Designing a nanobody against Clostridioides Soj

The binder covers a surface of Soj where a glycine-rich loop lies near a helix bearing charged and aromatic side chains. All structures and outcomes here come from computation, with no affinity ever measured.

Target sequence: MKIISILSFKGGTGKTITSANMADILSVVHKKRVLLIDADKQGNLSQYFSKFEEKKGKGTAEMLLEDNANIHEYICKTENKNIDIITSNMYLYQADRMLFDSDRDKFSILKRLLEKVKNEYDFCIIDNAPSVDIVTINSLVASDEVIITVRADNFSLKGIKELLEQIENAKHVNKKIKFKGCIITHYQNNDVNNQFITLLQNICKVFETVIRLNKNVAESTFYQKTIMKYNKRCGATIDYKKLVNEYLNIE

Starting nanobody: EVQLVESGGGLVQPGGSLRLSCAASGRMDDLYLMGWFRQAPGQEREFVALIGTDGQHTDYSDSAKGRFTISRDNAKNTVYLQMNSLKPEDTGVYFCAAVPEDDGTDQYWGQGTQVTVSS

Co-folded model of the target and the binder:
């Protein structure tokens, strides 16, 4: 099983959309079994694949807090038989605080849990909150690869460098972790966007595939559908298919 | 960050009307695709209506067509759902949703307002 963390410095960078659409394309186009983990208290990834709930349930927070948790009790099926999900709720905020005060090995909980399902899935994609807390550290300690989503029109080089430092620091505990690259989202072909991409390329690896600004993305998000389910022929669907091909090293 | 606050829910008799409001606050310089979902007890959340930033691009579920009208006041960042000819099956919690129209990366939700259609 390959474990991938999706990170961003701030909200609105296409983090959740990338997590959802990579999973959908990996499963539908490439016939992969995918486990999704919603590790963002906003629950946006959960909305694509299962209902978001305001009440305490069997989500990521509850799983991380339970002593000797059985991960299978937290995995929900989706309408896609090749995608399962562990959902999120607002209880994730409390989990971070409770883990901080815990005497447990609070950084490797998710790693130990995912080891128990490593033969059941080809990929695990973790949709992280745009903050670096104990939940995010659990994701980094468990992950093989990290992807950062960045808007071409609005980003912080300082913020991206801070995330890159956190990934580098995580190598002291998780020697297998690799920064896979930045994915450019909200792309428009103009001088400002292209200059920003060039600046980013000087500091880290950037995927060649860009995700273009497309109104179908907003509509797909609103209808709670992946872009391929919403409009299989739009530019954003083409871009995400190319992105997954690049990620898999295929043409 | 965007905050959404719904109002206008309540108890109404079959055939009655309600007008829901959803006020958006926070980042006010963005343009938002906005609309409504509803959730009946024991059911999944379902689409009701959508309106684009220009107030002209609208969409309705089959159950809403001809009975419900969505409108918006961009000066107030508020979206309205006029619900006429209400039926018991319209009973549920009505949630406001918003997505930045130009990037569509995240969806924001309100806390919901209860609508009950009963004799």

Each step mutates the parent sequence, the best design so far, and is judged against it. Residues belong to the binder unless marked as the target's, and numbering is sequential along each chain, not by an antibody scheme.

1. Problem: L33 in CDR1 rests on target E219 and F222, D59 in CDR2 hydrogen-bonds to target Y223, and E101 in CDR3 grazes target K215 and A218. True or false: L33→I/D59→N/E101→Y weakens predicted binding.

Solution: True, and greatly; the parent stays. No reliable complex emerges, so contacts cannot show which mutation is responsible.

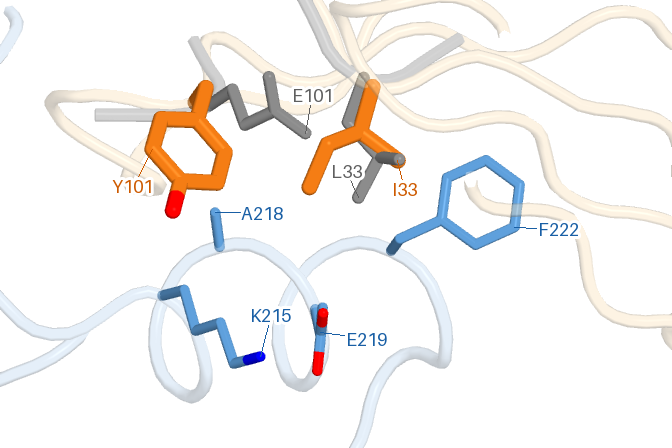
L33→I and E101→Y near target K215, A218, E219 and F222, with old side chains gray, new ones orange and target residues blue. Here and below, any dashes link polar atoms that lie close in one sampled model; the text counts only contacts that most of the models share.

2. Problem: H57 in CDR2 brushes target E219. In CDR3, T105 and D106 hydrogen-bond to the backbone of target G12, and T105 also touches target G14 and I17. For predicted binding, is H57→R/T105→D/D106→K an upgrade or a downgrade?

Solution: An upgrade, and the new parent. R57 forms a salt bridge with target E219, D105 hydrogen-bonds to the target backbone from G14 through I17, and K106 has no lasting contact. Such loops typically cradle phosphate with their backbone NH groups, so a carboxylate plausibly suits this one, though the salt bridge may also contribute.

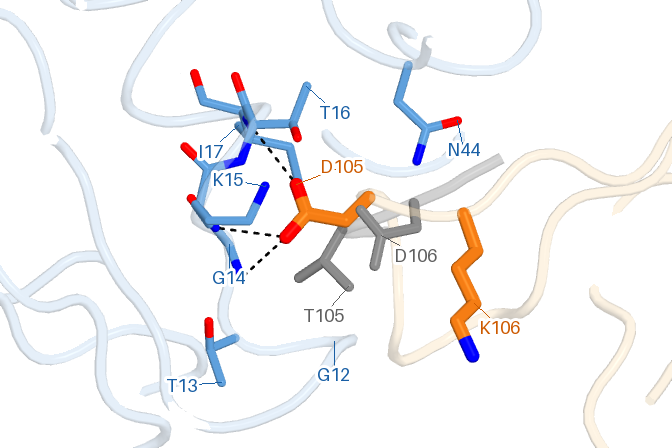
T105→D and D106→K beside target G12 through I17 and N44.

3. Problem: L50 in CDR2 lies against target F222 and Y223, D59 bonds to target Y223, and D105 sits in the target's glycine-rich loop. Pick the word for the predicted binding of L50→Y/D59→E/D105→E: stronger or weaker?

Solution: Much weaker, so the parent stays. The variant finds no dependable placement. Every replacement is larger, which suggests crowding without identifying where.

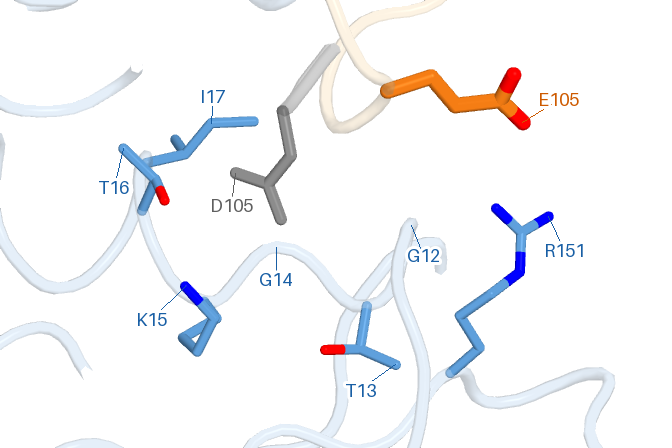
D105→E, overlaid on the parent's pose, with target G12 through I17 and R151.

4. Problem: P100 in CDR3 skims target A218, while D105 bonds to the target loop's backbone. Should I prioritize P100→G/D105→I when choosing binders to make?

Solution: No; predicted binding falls sharply and the parent stays. The binding geometry is uncertain. Isoleucine's side chain cannot accept hydrogen bonds, and glycine may loosen CDR3; either could matter.

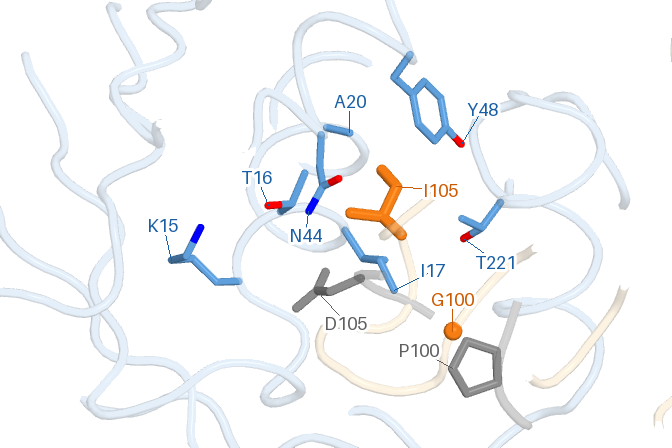
P100→G and D105→I with target K15, T16, I17, N44 and T221.

5. Problem: T53 in CDR2 has no regular partner, and G104 in CDR3 makes a backbone hydrogen bond to target T221. True or false: T53→D/G104→Y weakens predicted binding.

Solution: False; it strengthens it, and both mutations carry forward. Y104 nestles against target I17, H186, L213 and V217 and hydrogen-bonds to the backbone of target R212 and N214. D53 remains unengaged, and D102 loses a salt bridge to target R151. The ring probably fills space that glycine leaves empty, though it is not tested alone.

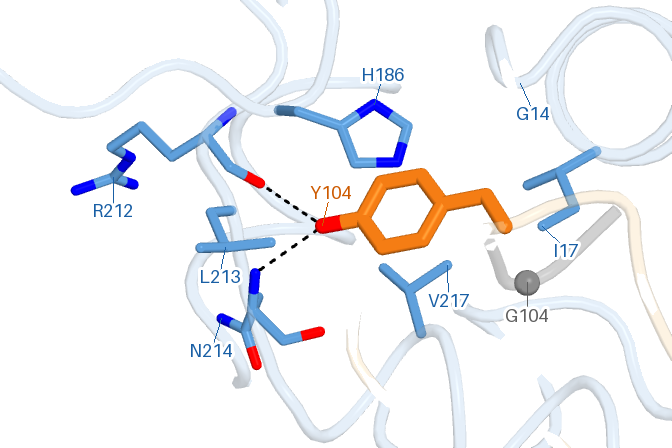
G104→Y among target I17, H186, R212, L213, N214 and V217.

6. Problem: R57 pairs with target E219, and K106 only just reaches target T221. Is R57→T/K106→S a predicted upgrade or downgrade?

Solution: A downgrade; the parent stays. T57 has no persistent contact, and S106 merely brushes target N44 and T221. Losing the salt bridge is the likelier cause, since threonine is short and uncharged.

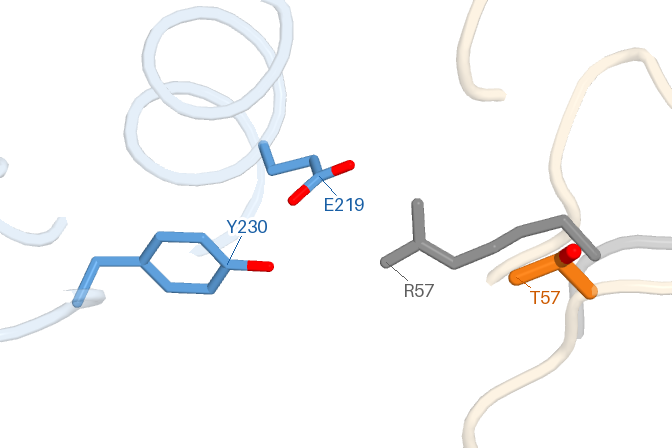
R57→T with target E219 and Y230.

7. Problem: L33 contacts target E219 and F222, D59 bonds to target Y223, and E101 now forms a salt bridge with target K215. Is L33→K/D59→L/E101→H expected to bind more strongly or more weakly?

Solution: Far more weakly; the parent stays. With no trustworthy structure, the cause is open. The mutations put a charge beside an aromatic ring and remove side chains that make a hydrogen bond and a salt bridge, all plausible costs.

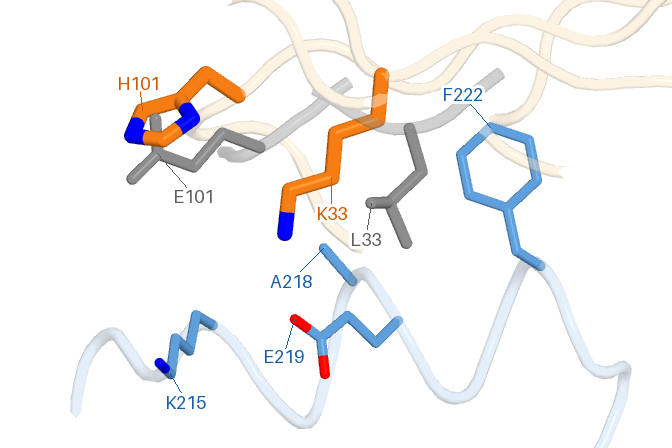
L33→K and E101→H near target K215, A218, E219 and F222.

8. Problem: L33 leans on target E219 and F222, while Q107 in CDR3 touches target T221 and hydrogen-bonds to the backbone of target F222. Should I prioritize L33→V/Q107→L?

Solution: Yes; predicted binding rises, making this the parent. V33 keeps leucine's partners and adds target A218, and L107 settles against target F222 and Q224. Elsewhere, Y32 shifts its hydrogen bond from target E219 to target H186, and D53 pairs with target K215. A closer nonpolar fit around target F222 may explain the gain, but neither mutation can be credited separately.

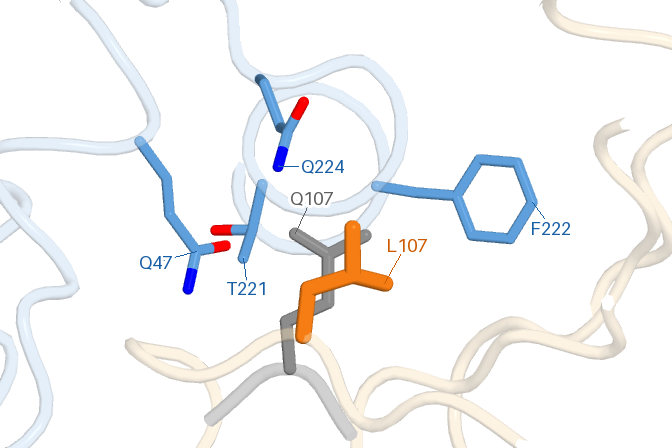
Q107→L beside target Q47, T221, F222 and Q224.

9. Problem: G35 in CDR1 lightly touches target F222, and A97 in CDR3 sits against the same ring. True or false: G35→M/A97→G weakens predicted binding.

Solution: True, by a wide margin; the parent stays. No convincing complex forms in the model. Methionine may intrude on the ring's space, while glycine at 97 removes a supporting methyl group.

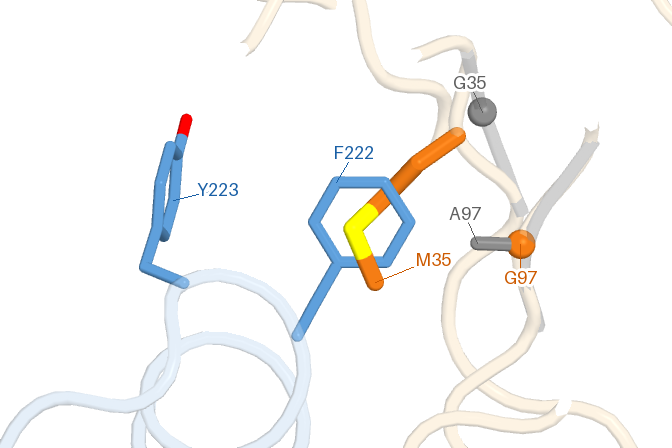
G35→M and A97→G, overlaid on the parent's pose, with target F222 and Y223.

10. Problem: In CDR3, D102 grazes target G11, G12 and R151, D103 bonds to the backbone of target G12, and D105 to that of target G14 through I17. For predicted binding, is D102→L/D103→I/D105→Y an upgrade or a downgrade?

Solution: A downgrade; the parent stays. L102 makes a backbone hydrogen bond to target R151, and I103 hardly engages. Y105 spreads over the loop, reaches target V217 and bonds to target H186. That packing apparently cannot replace the aspartates' bonds to the loop backbone.

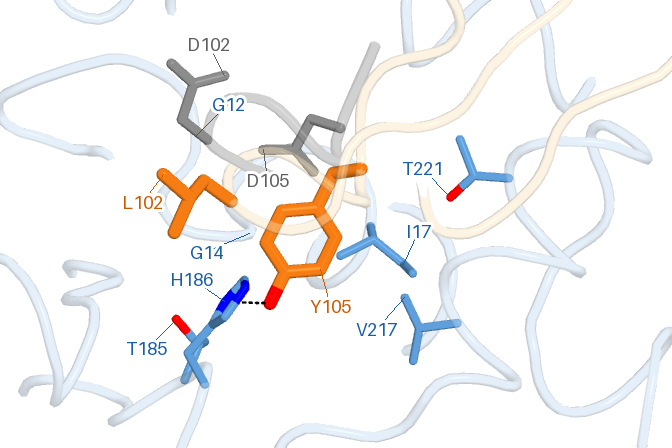
D102→L and D105→Y with target G12, G14, I17, H186 and V217.

11. Problem: D102 sits loosely by target G11, G12 and R151, and D105 bonds to the target loop. Pick the word for the predicted binding of D102→Y/D105→N: stronger or weaker?

Solution: Weaker; the parent stays. Y102 bonds through its backbone to target R151. N105 still touches target T16 and I17 but loses the loop hydrogen bonds. Asparagine is nearly aspartate's size, so charge probably matters here, although Y102 may share the blame.

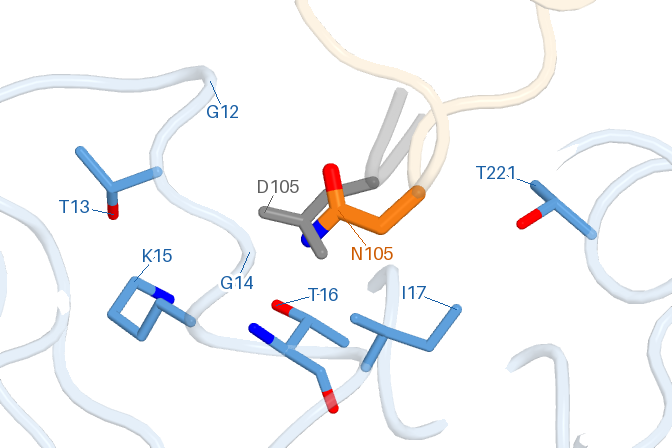
D105→N beside target G12 through I17 and T221.

12. Problem: L50 contacts target F222 and Y223, and D103 hydrogen-bonds to the backbone of target G12. Should I prioritize L50→A/D103→Q?

Solution: No; predicted binding drops and the parent stays. A50 reaches only target F222, Q103 loses the hydrogen bond, and Y32 lets go of target H186. Alanine seems too short to span both rings, and glutamine may suit the loop less well.

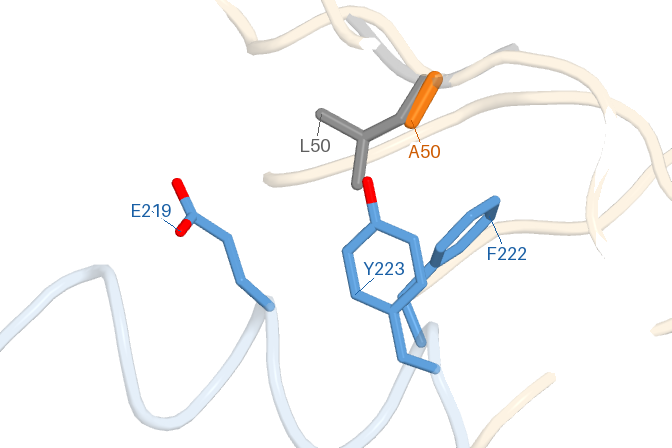
L50→A with target E219, F222 and Y223.

13. Problem: L31 in CDR1 has no consistent target contact, and D102 skims target G11, G12 and R151. True or false: L31→F/D102→E weakens predicted binding.

Solution: False; it strengthens it, and this becomes the parent. F31 is equally unengaged and E102 equally peripheral. Y104 gains contact with target R151 while Y32 leaves target L213, but the contacts do not clearly explain the improvement.

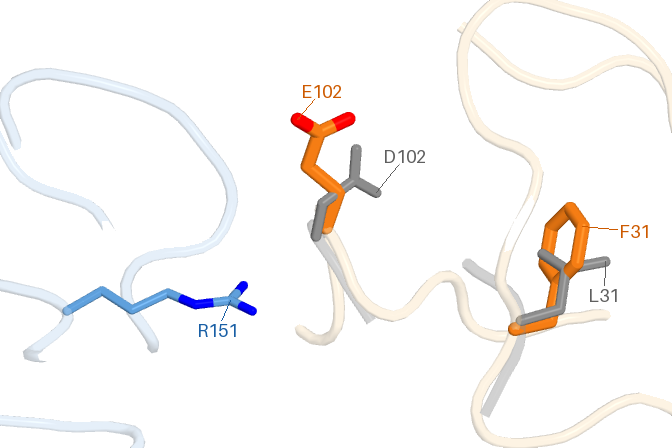
L31→F and D102→E with target R151.

14. Problem: G35 lies just within reach of target F222, and E102 of target G11, G12 and R151. Is G35→D/E102→T a predicted upgrade or downgrade?

Solution: A steep downgrade; the parent stays. The model cannot place the variant with confidence. As in step 9, position 35 may lack room for a side chain, though neither step isolates it.

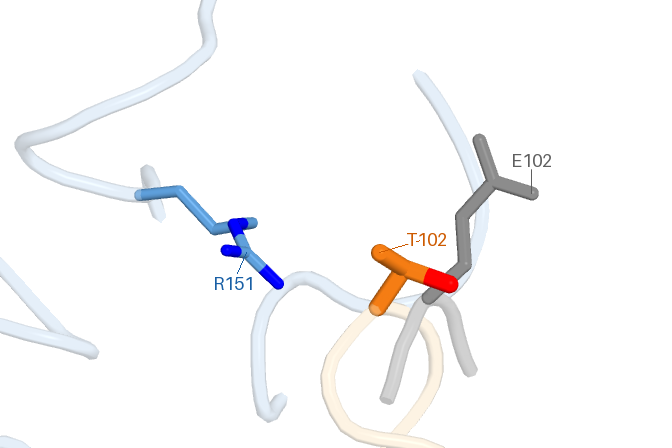
E102→T with target R151.

15. Problem: Y32 in CDR1 bonds to target H186 and rests on target A218. R57 pairs with target E219 and hydrogen-bonds to target Y230. Is the predicted binding of Y32→L/R57→F stronger or weaker?

Solution: Weaker; the parent stays. L32 still touches target A218 and F57 touches target E219, but the polar bonds disappear, which probably accounts for the loss. E101 also gains a salt bridge to target R151 while approaching the like-charged target D153.

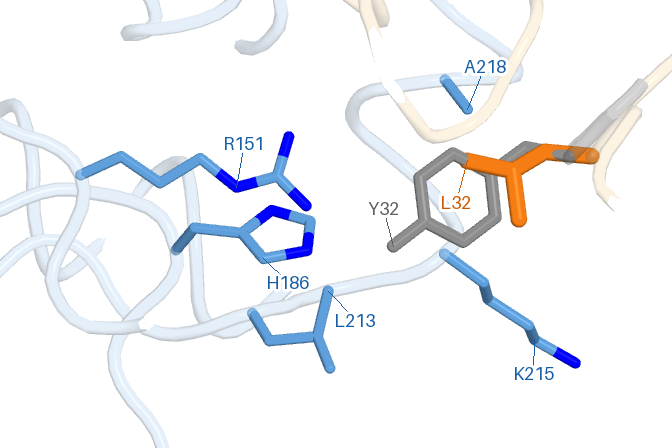
Y32→L near target R151, H186, L213, K215 and A218.

The best design comes from step 13 and carries L31→F/L33→V/T53→D/H57→R/D102→E/G104→Y/T105→D/D106→K/Q107→L. It has a confidently modelled interface and is predicted to bind far better than the start.

Final sequence: EVQLVESGGGLVQPGGSLRLSCAASGRMDDFYVMGWFRQAPGQEREFVALIGDDGQRTDYSDSAKGRFTISRDNAKNTVYLQMNSLKPEDTGVYFCAAVPEEDYDKLYWGQGTQVTVSS

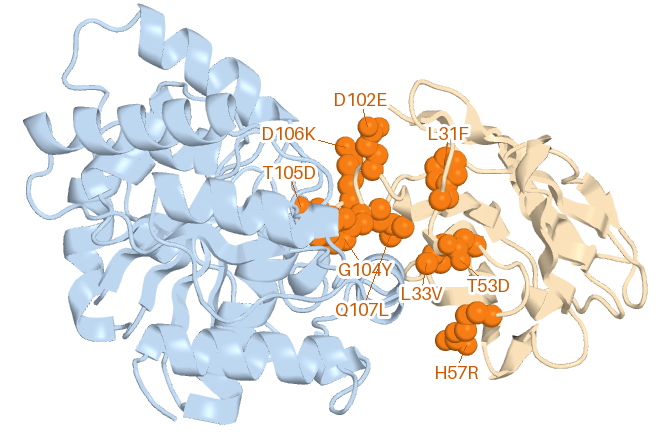
The whole final complex, with the target pale blue, the binder pale orange and side chains that differ from the start as orange spheres.

What does this target want? At its glycine-rich loop, the predictions favor short acidic side chains: D105 against the backbone of target G14 and K15, and D103 at target G12. Next door they favor an aromatic ring with a hydroxyl, Y104, which in the final model lies among target I17, H186 and V217 and bonds to target T185.

Around target F222, they favor a nonpolar cradle of V33, L50, A97, V99, L107 and framework F37 and F47, with glycine kept at 35. At the edges they favor polar partners: R57 for target E219 and Y230, D53 for target K215, D59 for target Y223 and Y32 for target H186.

The predictions argue against lengthening or neutralizing D105, adding a side chain at 35, resizing L50, or giving up the polar bonds at 32, 57 and 59. Because mutations always come in groups, each single-position preference remains an inference.